The target is cytochrome c from Nevskiaceae.

Target sequence: MKNPYTPAWGLVFIAAAALAGCNKPKLDPATEAVMKERHDGFEKIGDNFKLVNDKLKAGGGLDEETAAAARTISVEATKIANWFPQGSGPETGAKTEAKADIWSNPDDFGKKREDLVTESARWAQLADAGDAAGFAAQTKTVGGTCKACHDSYRQKKK

Starting minibinder sequence: QYNVDIDNLTLDEALDYVKGFFIPRDSPYDDDDDDDDDDDARRDRLRDIGDKSMDIVLDWLDNQ

Computed backbone of the complex, before any changes:
Amino acid sequence: MKNPYTPAWGLVFIAAAALAGCNKPKLDPATEAVMKERHDGFEKIGDNFKLVNDKLKAGGGLDEETAAAARTISVEATKIANWFPQGSGPETGAKTEAKADIWSNPDDFGKKREDLVTESARWAQLADAGDAAGFAAQTKTVGGTCKACHDSYRQKKK
Amino acid sequence: QYNVDIDNLTLDEALDYVKGFFIPRDSPYDDDDDDDDDDDARRDRLRDIGDKSMDIVLDWLDNQ
């Protein structure tokens, strides 16, 4: 070996690192599009969940703005079923926090997904009915369904 | 900035950062070729703060 320290300063680990980042994976365009869609969808859910809780903390609660936020979360929740097709997980080599367990445990993932769909739909229904106390209480339930899925199916930083 | 004390977050801080629980660390937009370890560290930090923030928010909601 002429110079083991030349431009390959991480090269002693190239075989391991080739999986991670120096060679960016070439995603199928459809797979790339769905992964962008799920990123944007979760961001929208987060923005709207924050909005509702900010209003609750300020002594408000149900109003036109928080009702719209709950409806938005309910709509986005129904799209989650489309965001995790086969081939869109960590096996792509792309950055994703989705655990492979999503695809190996489809019944449980589906149950946790449907829990969010059900509880966020109820949340929107309580808003539409003008039930301010029920709306505020349901906010906790919706947040809990988000956490339950994340605890099982999102990679945590170590 | 990301200079909050993650071990002593207040409810107001938790509400400021809770969206980090939801937002994926990876960005599919625009930043396709920058090997930017500082941006990764910032996104990791925001996620950690977001996760703690969500716990605080849910506990607060439980005690309403």

All structures and outcomes below are modelled predictions that, however plausible, have not been checked by experiment.

## Trial 1

L15K, I23R and D44Q together are predicted to be severely damaging. In the starting design, binder L15 in the first helix rests against target N53 and K57, loop residue I23 meets target E43, and D44 in the second helix meets target K157. The variant cannot be placed reliably, so its contacts are unknown. A lysine at position 15 may be repelled by target K50 and K57.

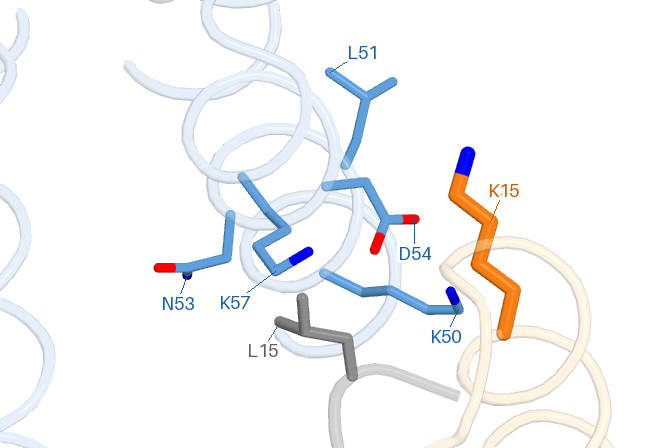
L15K near target K50, N53 and K57, with the variant overlaid on the earlier pose (old side chain gray, new orange, target blue). Only one of the repeated predictions is pictured each time, with dashes for its possible hydrogen bonds; some don't hold up in repeat predictions, and the text doesn't count them.

## Trial 2

With L15F, F21P and D48N, the design is expected to be a far weaker binder. Again, no dependable binding mode emerges. Binder F21 normally lies against target C146, K147 and H150, and its backbone hydrogen-bonds to target R154. Proline removes the aromatic ring and could distort the first helix, while phenylalanine may fit poorly at position 15. Binder D48 only grazes target K157.

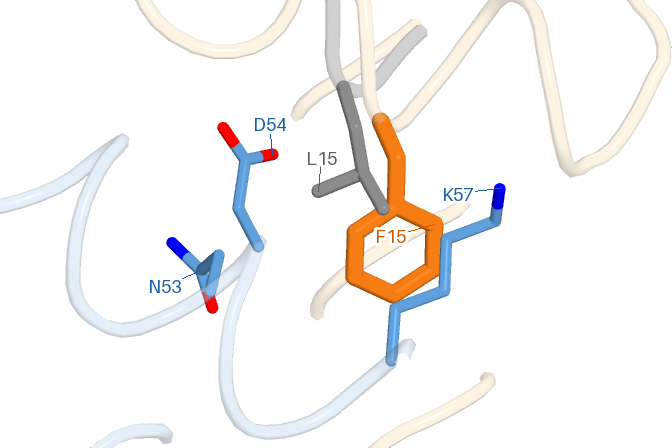
L15F beside target N53, D54 and K57.

## Trial 3

The variant carrying K19R, D51W and L58N is predicted to bind worse. Binder R19 keeps the salt bridge to target D47 and adds another to E43. Binder W51 gives up a salt bridge with target R154 but lies along H150, R154 and K156. At binder position 58, asparagine largely loses leucine's packing against target G143 and K147, a plausible cost because exposed helical glycines suit nonpolar partners.

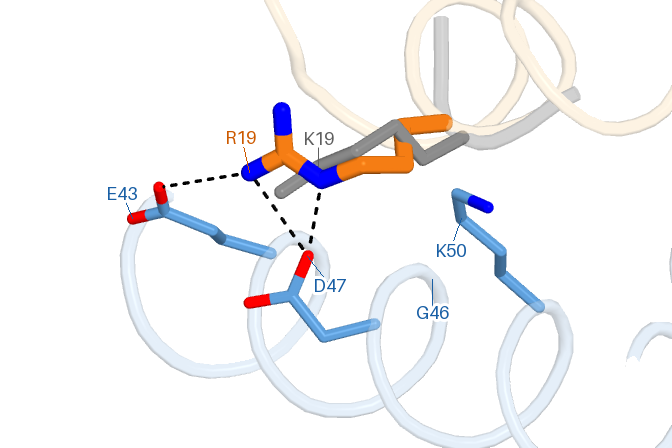
K19R with target E43, D47 and K50.

## Trial 4

Combining D16F, F22Y and P24R is predicted to be damaging. Binder Y22 occupies the same site as phenylalanine, among target I45, G46, F49 and C146, but brings a hydroxyl into nonpolar surroundings. Binder R24 makes a backbone hydrogen bond to target H39, yet loses proline's packing against H39 and F42. Either change could be costly, whereas position 16 stays peripheral.

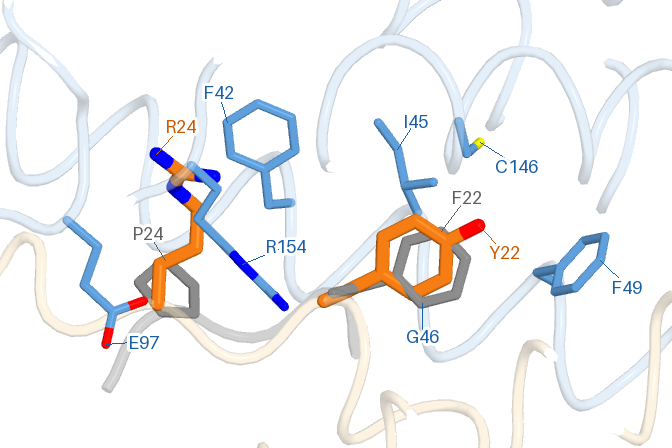
F22Y and P24R with target F42, I45, F49 and C146.

## Trial 5

L15F, F22Y and D44L yield a design expected to bind much worse. Its position on the target is too uncertain to assign contacts. Every replacement of binder L15 so far has coincided with this uncertainty, suggesting that leucine fits particularly well against target N53 and K57, although the accompanying mutations may contribute.

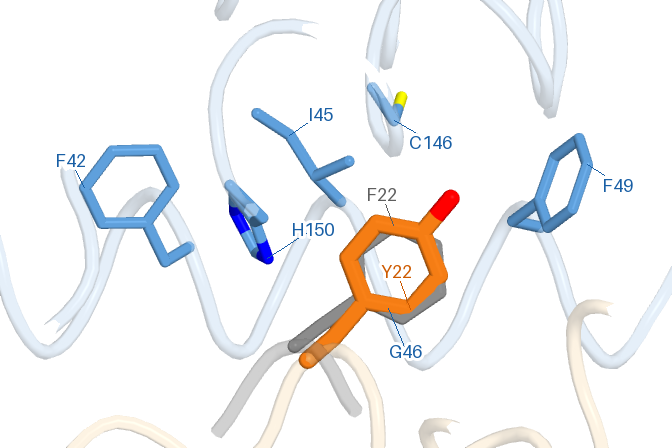
F22Y among target I45, G46, F49 and C146.

## Trial 6

D16K, F21Y and S27P are jointly predicted to be advantageous. Binder Y21 gains a hydrogen bond to target H150 and leans against R154, whose polar side chains suit a hydroxyl-bearing ring. Binder P27 settles against target M35 and A94, where serine only brushed H39, and may stiffen the loop. Nearby, binder D26 gains a salt bridge to target R38, while binder K16 remains marginal. The credit cannot be divided, and all three mutations enter the running best.

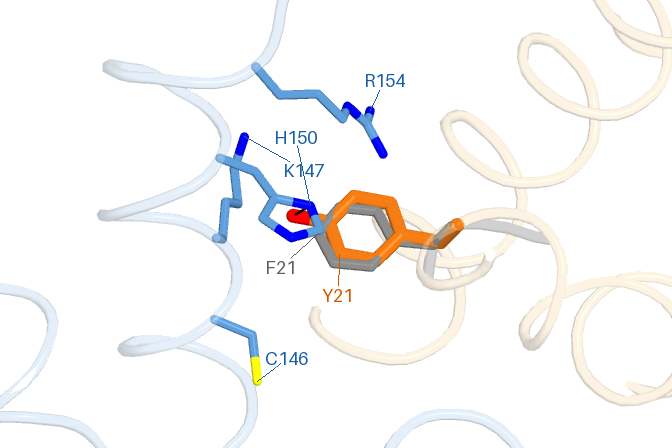
F21Y with target C146, K147, H150 and R154.

## Trial 7

Adding D44Q, D51W and D55Y is predicted to be tolerated, with essentially no change. Binder W51 and Y55 surrender salt bridges to target R154 and K147 but lie against those same side chains. Binder Y55 also hydrogen-bonds to target D151, and binder Q44 to the backbone of target K156 and K158. These gains may offset the lost charge pairs. The mutations are not retained.

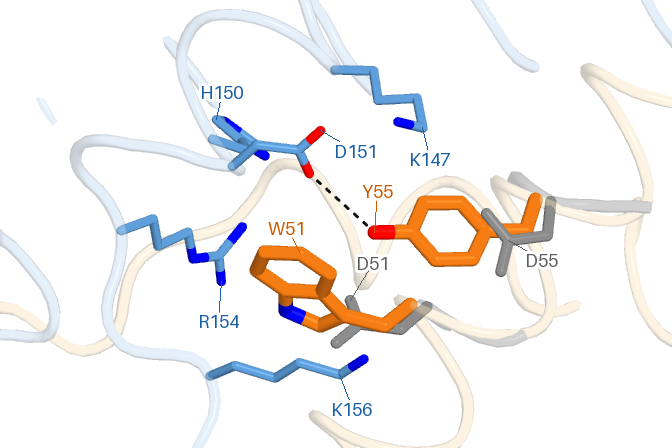
D51W and D55Y with target K147, H150, D151 and R154.

## Trial 8

A design with D31E, D32G and S53A is expected to be a stronger binder. None of the new residues contacts the target persistently, so any effect is probably indirect: glycine may ease a turn in the loop, and alanine favors the second helix. Elsewhere, binder K19 gains a salt bridge to target E43. This variant becomes the running best.

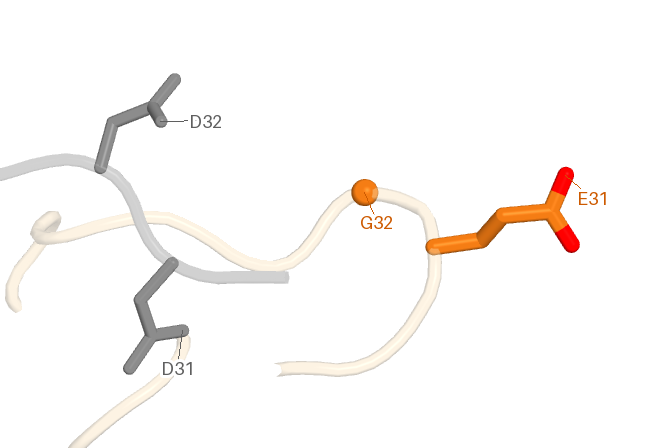
D31E and D32G, with the old binder overlaid on the new pose and no target residue near enough to show.

## Trial 9

F22Y, P27L and D30A are predicted to be highly damaging in combination. Binder Y22 again keeps its neighbors while placing a hydroxyl in the nonpolar site. Binder L27 meets target H39 instead of M35 and A94, and the loop loses proline's rigidity. Binder A30 makes only a glancing contact, and binder K19 loses its salt bridge to target E43.

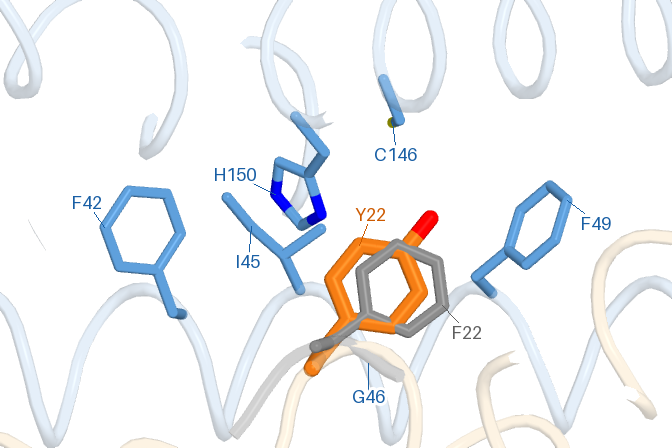
F22Y with target F42, I45, F49 and C146.

## Trial 10

Introducing K16V, D26N and R43M gives a design predicted to bind worse. Binder D26 forms a salt bridge with target R38 and a hydrogen bond with T96, whereas neutral N26 makes neither and rests against target K95. Binder M43 removes a positive charge near K95, which should help but may not compensate. Binder V16 stays at the margin.

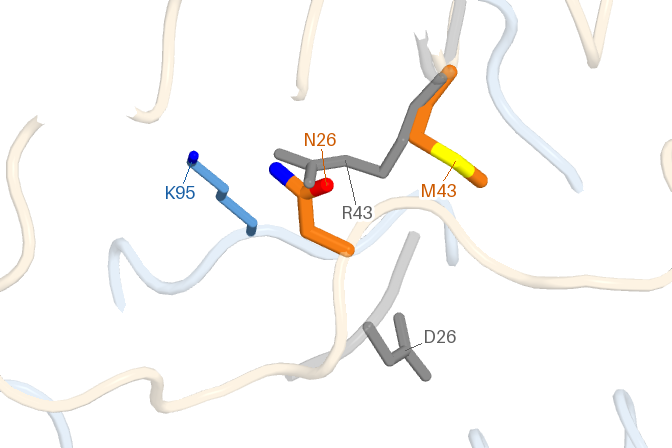
D26N and R43M near target K95, with the old binder overlaid on the new pose.

## Trial 11

Y29V, D30Q and D51Q produce what is expected to be a weaker binder. Valine at loop position 29 cannot reproduce tyrosine's hydrogen bond to the backbone of target K95. Binder Q51 loses the salt bridge to target R154 without the broad packing that tryptophan offered there. Either loss could matter, while position 30 stays clear of the target.

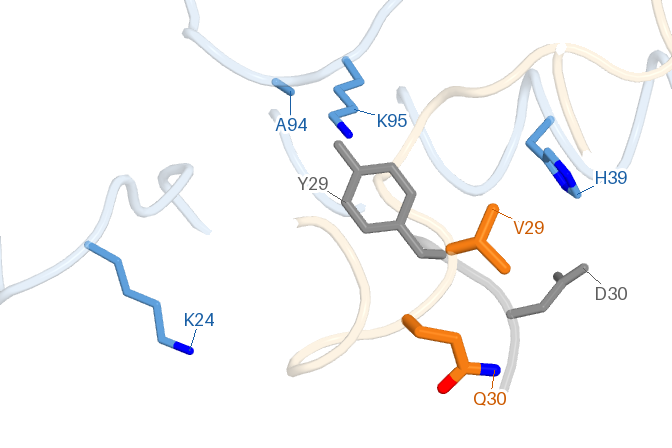
Y29V and D30Q near target K24, H39, A94 and K95.

## Trial 12

The set Y21F, Y29H and D34L is predicted to be damaging. Binder F21 regains its original contacts with target C146 and K147 and keeps those with H150 and R154, so its contacts show no obvious penalty. Binder H29 lies against target K36 and loses the hydrogen bond to the K95 backbone, perhaps because it is shorter than tyrosine. Binder L34 has no lasting target contact.

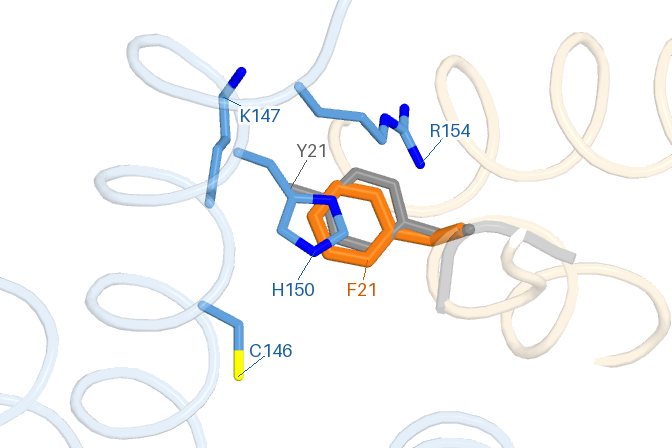
Y21F beside target C146, K147, H150 and R154.

## Trial 13

With G20L, D38E and D39E, the design is predicted to bind better. None of these positions engages the target consistently. Leucine and glutamate favor helices more than glycine and aspartate do, so the mutations may steady both binder helices. Binder D35 gains a salt bridge to target K95 and binder P28 regains contact with target H39, although binder K19 loses its bridge to target E43. All three mutations join the running best.

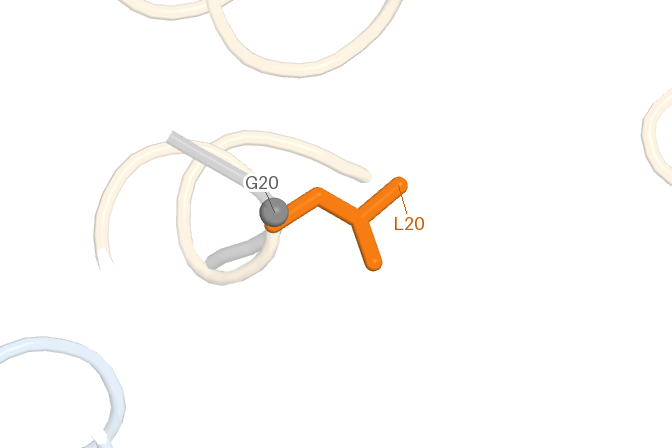
G20L, with no target residue close enough to be drawn.

## Trial 14

The R47K, D48W and W60Y variant is expected to be a weaker binder. Binder K47 preserves the salt bridge to target E97, but W48 forfeits aspartate's bridge to target K157. Binder W60 spans target N53, L56 and K57, whereas the smaller tyrosine reaches only K57. Binder D51 also loses its bridge to target R154. Reduced coverage and lost charge pairing are both plausible causes.

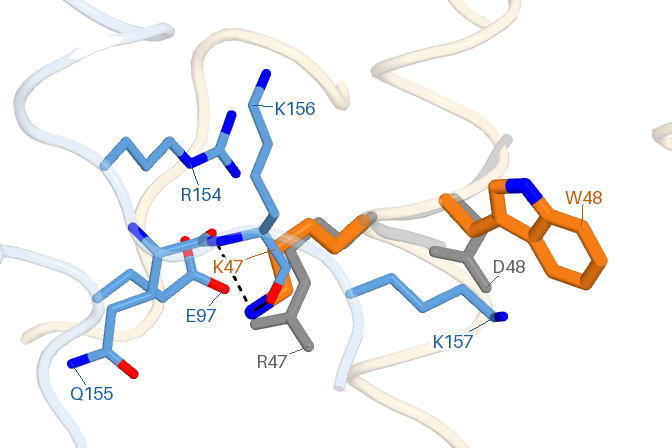
R47K and D48W with target E97, R154, K156 and K157.

## Trial 15

Together, F22L, P28F and E31R are predicted to make binding far worse. Binder L22 meets the same target residues as phenylalanine but may fill the site less completely. Binder F28 leaves target K36 and H39 for L27, E32, M35 and A94. Binder D26 loses its bonds to target R38 and T96, suggesting a rearranged loop, while binder R31 stays away from the target.

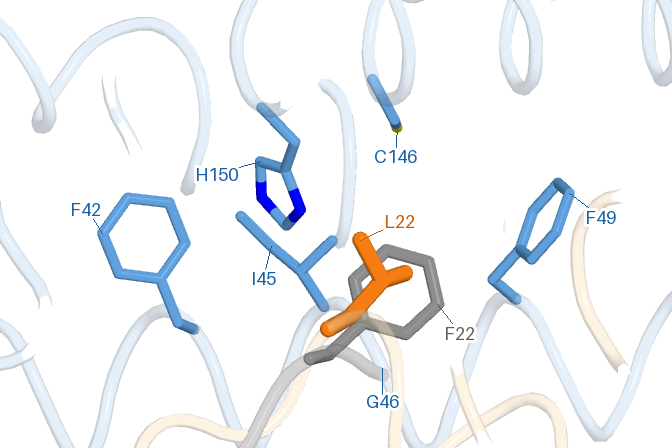
F22L among target I45, G46, F49 and C146.

## Trial 16

R47Y, V57M and L58F are expected to give a much weaker binder. Binder Y47 remains against target E97 but cannot form a salt bridge. Binder M57 presses against target F49 and N53, and binder F58 extends to target K140 and G144. The extra bulk may shift the helices, since binder L15 and K19 both lose interactions with target K50.

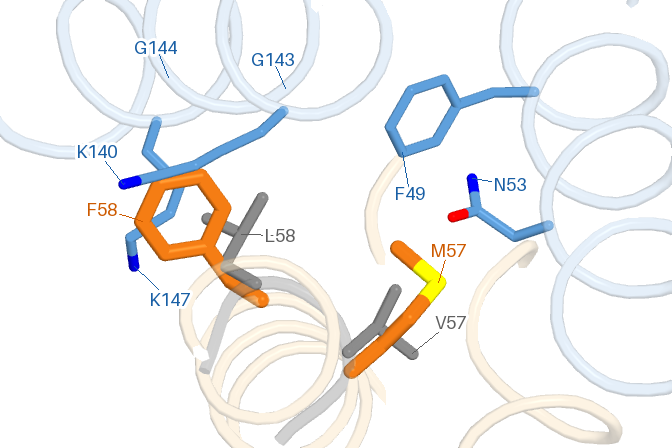
L58F and V57M with target F49, N53, G143 and K147.

## The best design

The best design overall comes from trial 13 and is predicted to bind far better than the start, with a confidently modelled interface. It carries D16K, G20L, F21Y, S27P, D31E, D32G, D38E, D39E and S53A.

Final sequence: QYNVDIDNLTLDEALKYVKLYFIPRDPPYDEGDDDDDEEDARRDRLRDIGDKAMDIVLDWLDNQ

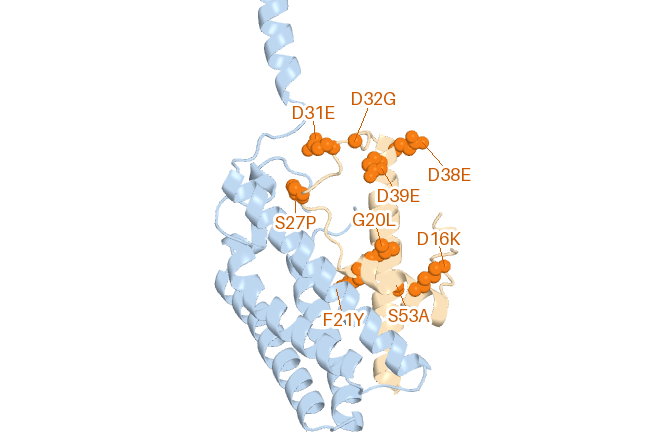
The final complex, with the target pale blue, the binder pale orange and side chains that differ from the start as orange spheres.

## What the target wants

Because mutations were tested in groups, preferences at single positions are inferences. The predictions favor a closely fitted nonpolar center: binder F22 against target I45, G46, F49 and C146, binder M54 and L58 over target G143, and binder L15 and W60 beside target N53 and K57. Binder position 21 suits an aromatic ring against target H150, with tyrosine in the best design.

In the loop, the predictions favor prolines at 24, 27 and 28, an aspartate at 26 for target R38 and T96, and a tyrosine at 29 to reach the backbone of target K95. Around the rim, binder K19 and R47 complement target D47 and E97, while binder acids pair with the target's lysines and R154. Aromatic residues can stand in at 51 and 55, without predicted gain. Helix-favoring residues away from the interface also appear helpful.

The changes to avoid, on these predictions, are replacing binder L15, adding a hydroxyl or losing the ring at 22, making 58 polar or bulkier, shrinking 60, and disturbing the loop's prolines and polar anchors.